# Side chain changes in a minibinder against a Fic family toxin

The target is the toxin component of a Fic family toxin-antitoxin system.

Target sequence: MKITMEWAWTALAHHLPFDPAVWDPSGIVAAVARHQNDLVLVADQPQPDTAWRAAALLHTLAVCPPLASPMNEFYAVAITRSYLNVAGAKTLPGTESLADLVEQAKTGAADVSAVAEEIRAHIEP

Starting binder sequence: SKEEKGNSLPLQLEILRVVIPKHLKAVRNSKKKSKGMKKLEKKVEKLAKKFKKVYEANKDNDDEHDKELQAKLKAFFIKLGKLFAEFKRLEAA

All structures and shifts in binding described here come from a computational model that judges predicted interfaces, and none is measured.

Step 1. With K5F in place, predicted binding is stronger than for the starting design. K5 sits in the loop ahead of the binder's first helix, lying against target residues W7, T10, A11 and H14. Phenylalanine keeps those neighbours and also reaches the target's S82. The patch is rich in rings and methyl groups, so it probably suits an aromatic side chain better than a flexible, charged one. K5F becomes the incumbent, the design on which the next change is made.

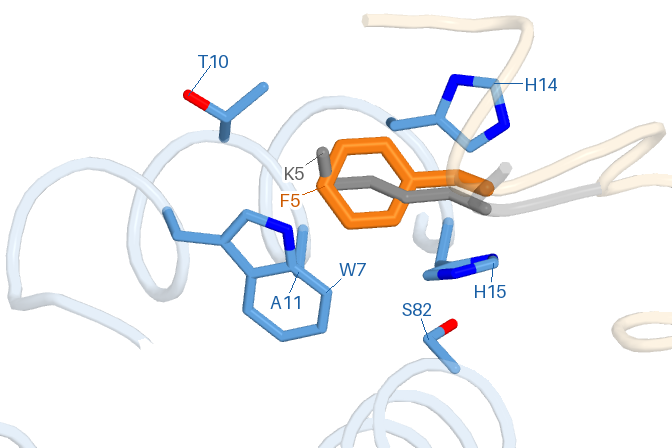
K5F among target residues W7, T10, A11, H14, H15 and S82, with the old side chain in gray, the new one in orange and the target's residues in blue. Here and below, any dashes link polar atoms that lie close in one sampled model; the text goes by what most predictions agree on, which may be fewer bonds.

Step 2. The E14L variant is predicted to bind about as well as the incumbent. In the binder's first helix, E14 rests against the target's T95, and leucine does the same. Trading an acid for a hydrocarbon brings no new partner, which suggests that the charge matters little to this contact. E14 stays.

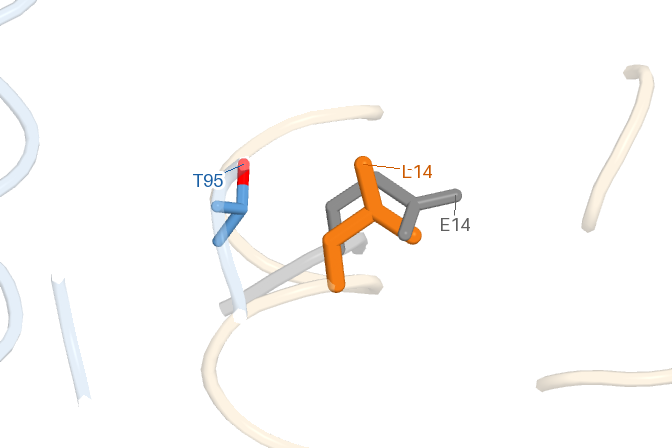
E14L beside target residue T95.

Step 3. Against the target, the E14W/K74T form performs far worse than the incumbent in the model. Tryptophan, for all its bulk, still meets only the target's T95. In the binder's third helix, position 74 switches from the target's P17 to its neighbour F18, while the binder's F5 loses touch with target S82. The large ring may fit poorly, or the long lysine may be missed, but the two effects cannot be separated. Neither change is kept.

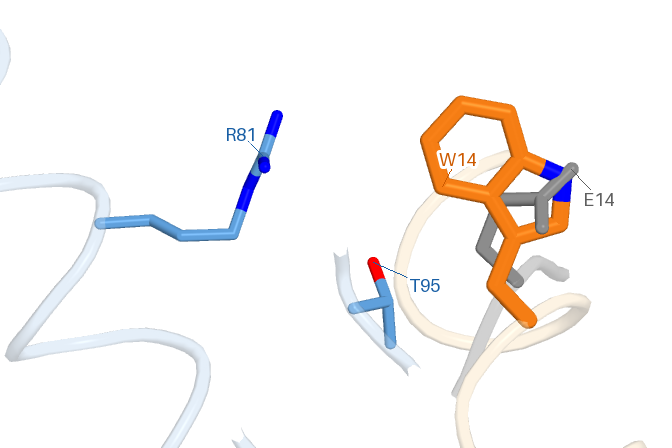
E14W with target residues R81 and T95.

Step 4. The binder receives S8P, and the predicted outcome is an improvement. At the start of the first helix, S8 hydrogen bonds to the backbone of target H14 and H15 and leans on H14. Proline gives up those bonds and sets its ring against both histidines. Elsewhere, the binder's F77 loses contact with target M71. Proline is often comfortable in the first turn of a helix, and its rigidity and packing may outweigh the lost bonds. S8P joins the incumbent.

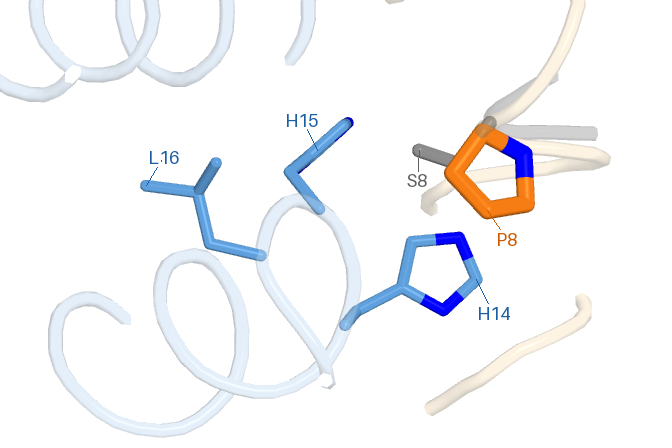
S8P next to target residues H14, H15 and L16.

Step 5. With L11F/F84L in place, modelled binding is weaker than for the incumbent. L11, in the first helix, touches target F74 and A78, and phenylalanine extends that reach to V77 and R81. In the third helix, position 84 shifts from target S69 to P70, and the binder's F77 regains target M71. The broader contacts do not explain the decline, a reminder that touching more of the target need not mean fitting it better. Both changes are dropped.

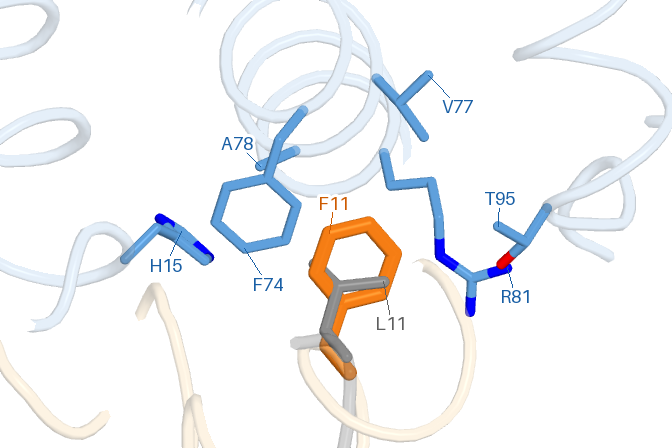
L11F with target residues H15, F74, V77, A78, R81 and T95.

Step 6. The L11S/V19S variant is a worse predicted binder than the incumbent. Serine at position 11 holds on to target F74 but no longer reaches A78, while position 19, in the same helix, only grazes target P70 before and after. The binder's R17 gains a salt bridge to target E96, and its F77 picks up target M71. Lost nonpolar packing at position 11 is a plausible cause, though the serines could also weaken the helix. The incumbent stands.

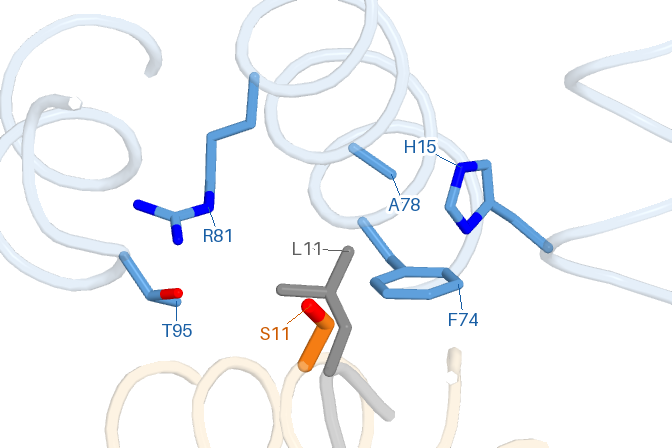
L11S with target residues H15, F74, A78, R81 and T95.

Step 7. The K22S form is computed to perform worse against the target than the incumbent. K22, further along the first helix, makes a salt bridge with the target's D100. Serine is short and neutral, so it loses the bridge and merely brushes target E103. With E96, D100 and E103 close together, this stretch of the target is acidic and probably rewards a long, positive side chain. K22 is retained.

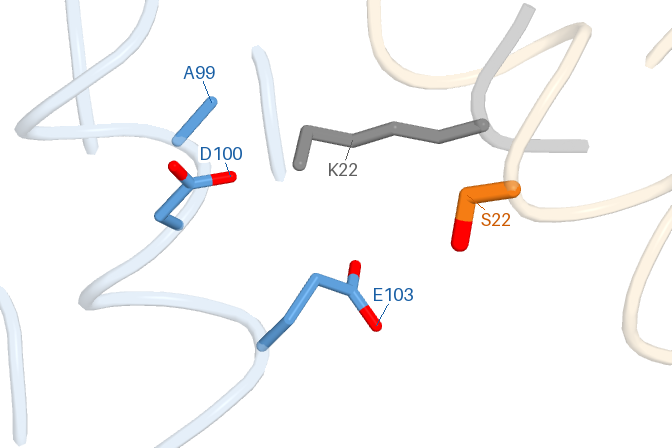
K22S facing target residues A99, D100 and E103.

Step 8. The change is F84Q, and predicted binding improves. F84 lies against S69 in a target loop, whereas glutamine makes only glancing contact with S69 and P70. Along the same helix, the binder's F77 comes back into contact with target M71. The contacts at position 84 offer no clear explanation, though removing the ring may let the third helix settle better against the target. F84Q is carried forward.

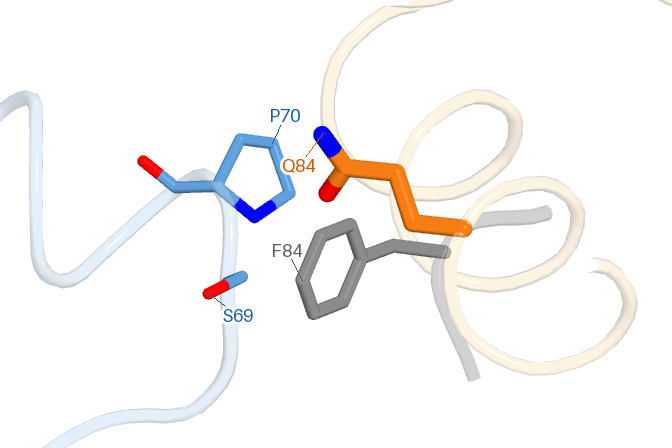
F84Q near target residues S69 and P70.

Step 9. With E4F/Q84N in place, binding is expected to be far weaker than for the incumbent. In the binder's opening loop, E4 hydrogen bonds to target W7 and rests on V86. Phenylalanine touches both but cannot make that bond. Asparagine at position 84 just skims target S69. Other contacts shift too: the binder's P8 loses target H15, its F77 trades target F18 for P17, and its Q12 and I78 gain target P17 and F18, respectively. The binder may be seated less favorably, but neither change can be blamed alone, and both are discarded.

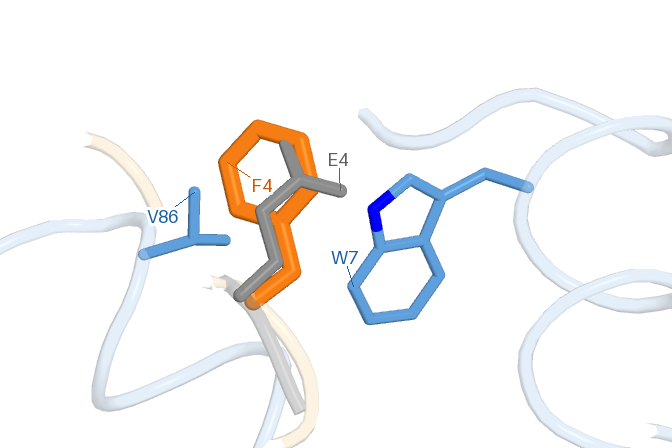
E4F beside target residues W7 and V86.

Step 10. The E4I/K22S variant is modelled as a far worse binder than the incumbent. Isoleucine lies against target W7 and V86 without the hydrogen bond to W7. Serine at position 22 forfeits the salt bridge to target D100 and finds no lasting partner. K22S alone causes a smaller decline in step 7, so E4I may add to the damage, although that comparison predates F84Q. The pair is set aside.

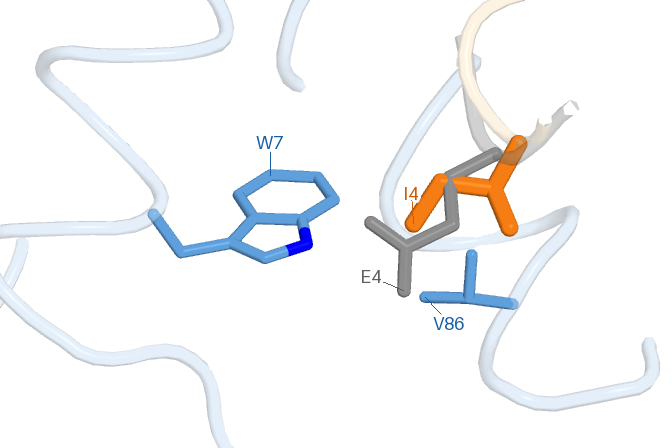
E4I beside target residues W7 and V86.

Step 11. Against the target, the F5G form is predicted to perform far worse than the incumbent. F5 nestles among target W7, T10, A11, H14, H15 and S82, and glycine leaves only a faint touch on H14. The binder's E4, P8 and F77 also lose target V86, H14 and F18, respectively, and new contacts with target P17 and F18 do not make up for it. Together with step 1, this suggests that the ring anchors the opening loop. F5 stays.

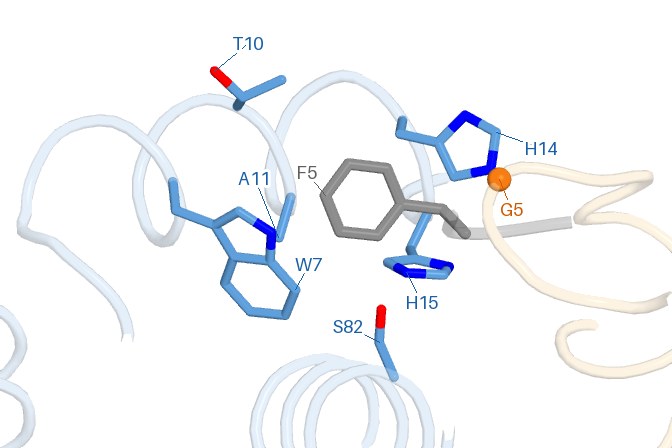
F5G among target residues W7, T10, A11, H14, H15 and S82.

Step 12. The binder takes K2S/K22R, and the computed result is an improvement. Position 2, in the opening loop, hardly meets target H14 as either lysine or serine. Arginine at position 22 preserves the salt bridge to target D100 and adds a hydrogen bond to the backbone of target A99. Its broad guanidinium group can serve several acceptors at once, making it a plausible source of the gain, though K22R is not tested alone. Both changes enter the incumbent.

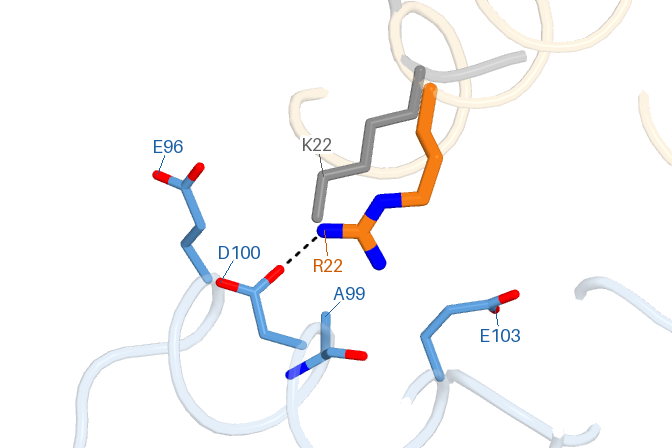
K22R facing target residues E96, A99, D100 and E103.

Step 13. With R22E in place, predicted binding is far weaker than for the incumbent. The salt bridge to target D100 and the hydrogen bond to target A99 both disappear, and a negative charge now sits close to D100. Replacing attraction with repulsion most likely accounts for the size of the drop. R22 is kept.

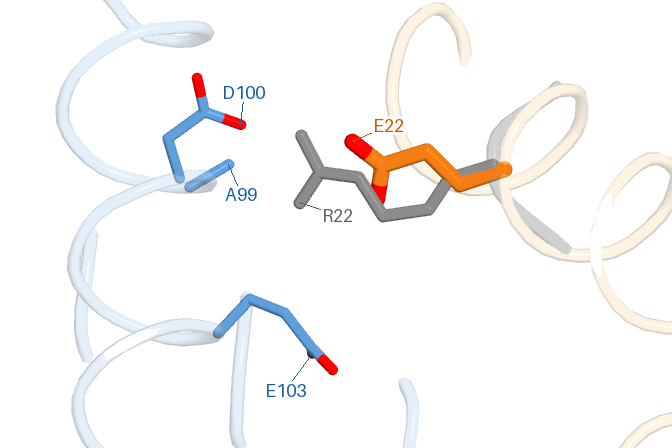
R22E facing target residues A99, D100 and E103.

Step 14. The R22N variant is expected to be a worse binder than the incumbent. Asparagine can form hydrogen bonds, but it seems too short to replace arginine's links to target A99 and D100, and it makes no consistent contact with the target. The decline is milder than with glutamate, as would fit losing an attraction without adding a repulsion. The incumbent is unchanged.

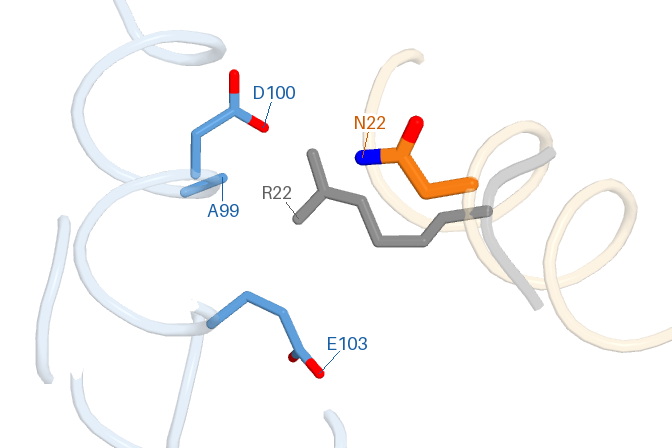
R22N with target residues A99, D100 and E103.

Step 15. The Q12L/E14T form performs far worse than the incumbent in the prediction. In the first helix, Q12 hydrogen bonds to the backbone of target H15 and lies against target F74, while the binder's E14 rests on target T95. The model cannot place the variant on the target with any certainty, so its contacts are unknown. Leucine's side chain cannot make glutamine's hydrogen bond, and threonine is a poorer helix former than glutamate, so either could contribute. Neither is adopted.

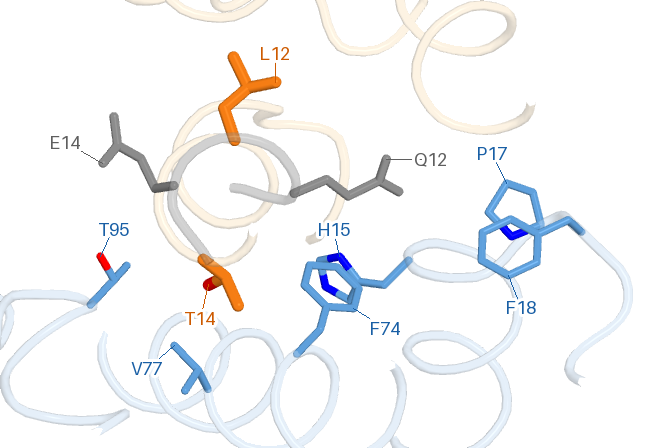
Q12L/E14T with target residues H15, P17, F18, F74, V77 and T95.

Step 16. R22F is introduced, and the predicted outcome is a steep decline. The ring leans on target E103 but cannot reproduce arginine's bonds to A99 and D100. The binder's R17 gains a salt bridge to target E96, and its F77 gains target P70, without rescuing the design. A bulky nonpolar group is probably a poor neighbour for acids that prefer water or a positive partner. R22 remains.

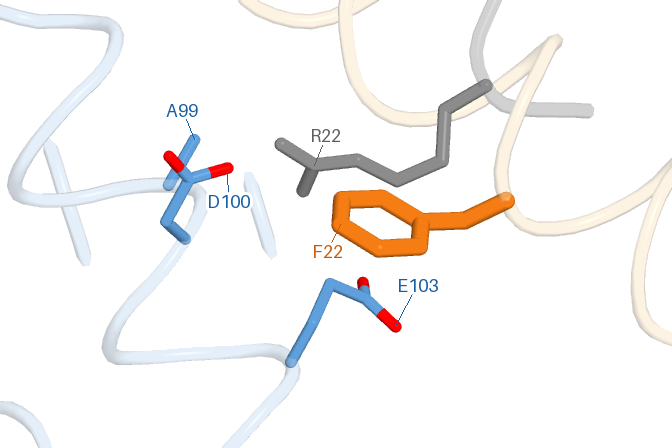
R22F with target residues A99, D100 and E103.

Step 17. With E4L/I15M in place, computed binding is stronger than for the incumbent. Leucine at position 4 loses the hydrogen bond to target W7 and only skirts W7 and V86. In the first helix, I15 sits against target F74, V77 and T95, and methionine keeps these while reaching E73 and A99. The binder's R22 also gains a salt bridge to target E96. A longer, unbranched chain may fill this site better, though the gain belongs to the pair of changes. Both are carried forward.

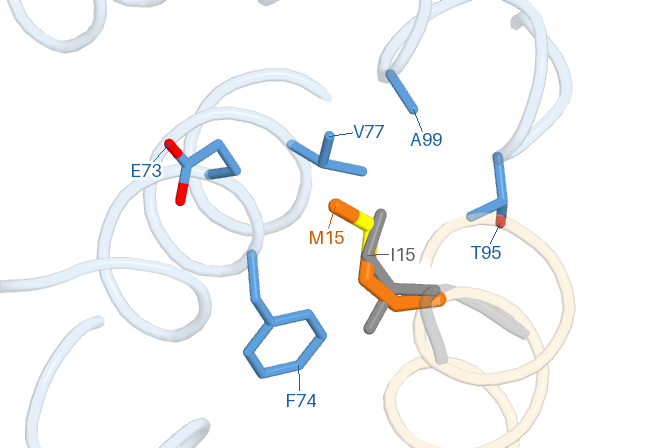
I15M among target residues E73, F74, V77, T95 and A99.

Step 18. The M15F variant is predicted to be about as good a binder as the incumbent. Phenylalanine retains target E73, F74, V77 and T95 but not A99, and the binder's R22 loses its bridge to target E96. The site appears to accept more than one large nonpolar shape, with the ring's surface perhaps offsetting those losses. M15 stays.

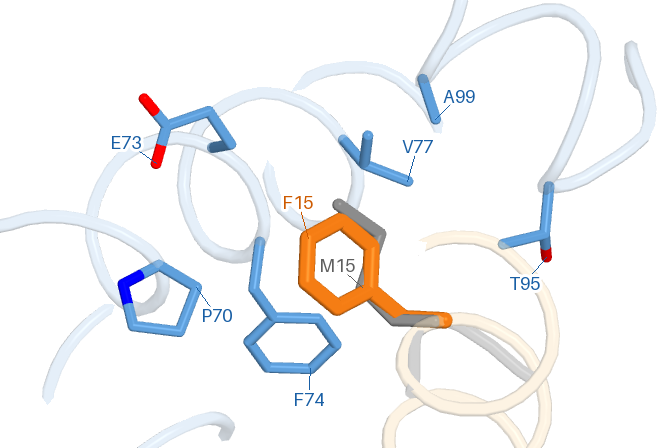
M15F among target residues P70, E73, F74, V77, T95 and A99.

Step 19. Against the target, the F77I/L80Y form is modelled as performing far worse than the incumbent. Both third-helix positions keep their target partners: F18, M71 and F74 for position 77, and P70 for position 80. The differences appear in the binder's first helix, where L11 and Q12 lose target F74, L16 gains it, and M15 loses target A99. Reshaping one helix may thus disturb how its neighbour sits, though either change could be responsible. Both are rejected.

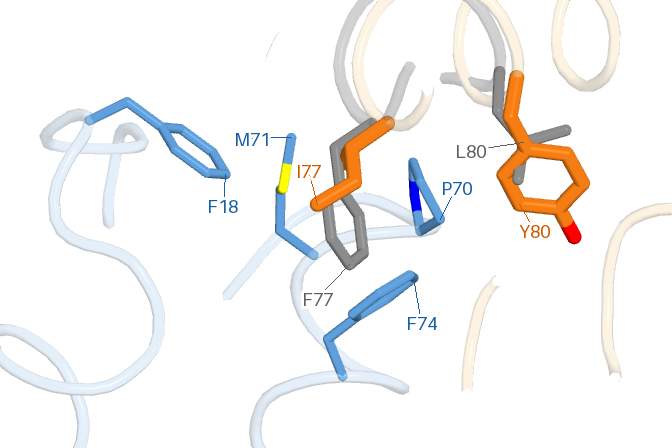
F77I/L80Y with target residues F18, P70, M71 and F74.

The best design overall is the incumbent from step 17, which carries K2S/E4L/K5F/S8P/I15M/K22R/F84Q. It is predicted to bind far better than the starting design, and its interface is modelled with confidence.

Final binder sequence: SSELFGNPLPLQLEMLRVVIPRHLKAVRNSKKKSKGMKKLEKKVEKLAKKFKKVYEANKDNDDEHDKELQAKLKAFFIKLGKLQAEFKRLEAA

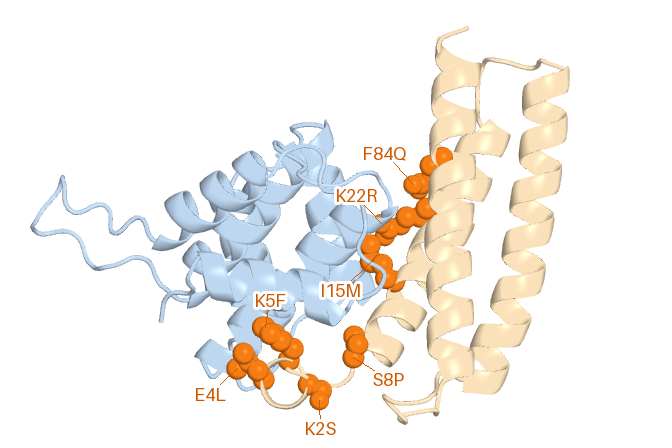
The whole final complex, with the target in pale blue, the binder in pale orange and the side chains that differ from the start as orange spheres.

For this target, the predictions favor an aromatic ring at binder position 5, set into the patch around target W7 and H14, and a proline at position 8 against target H14 and H15. At position 15 they favor a large nonpolar side chain facing target F74, V77 and T95, with methionine and phenylalanine about equal. Position 22 calls for a long, positive side chain, and the best design uses arginine to bridge target E96 and D100. At the edge of the interface, glutamine is preferred to phenylalanine at position 84, while position 14 accepts glutamate or leucine.

The best design also retains L11, Q12 and F77 around the target's F74, along with K74 on target F18 and L80 on target P70. Every variant that alters these fares worse in the model, although each carries a second change, so their individual roles are less certain. Position 4 likewise changes only in pairs, with mixed results. The clearest things to avoid, by these predictions, are stripping the side chain from position 5 and putting an acidic, short neutral or bulky nonpolar residue at position 22.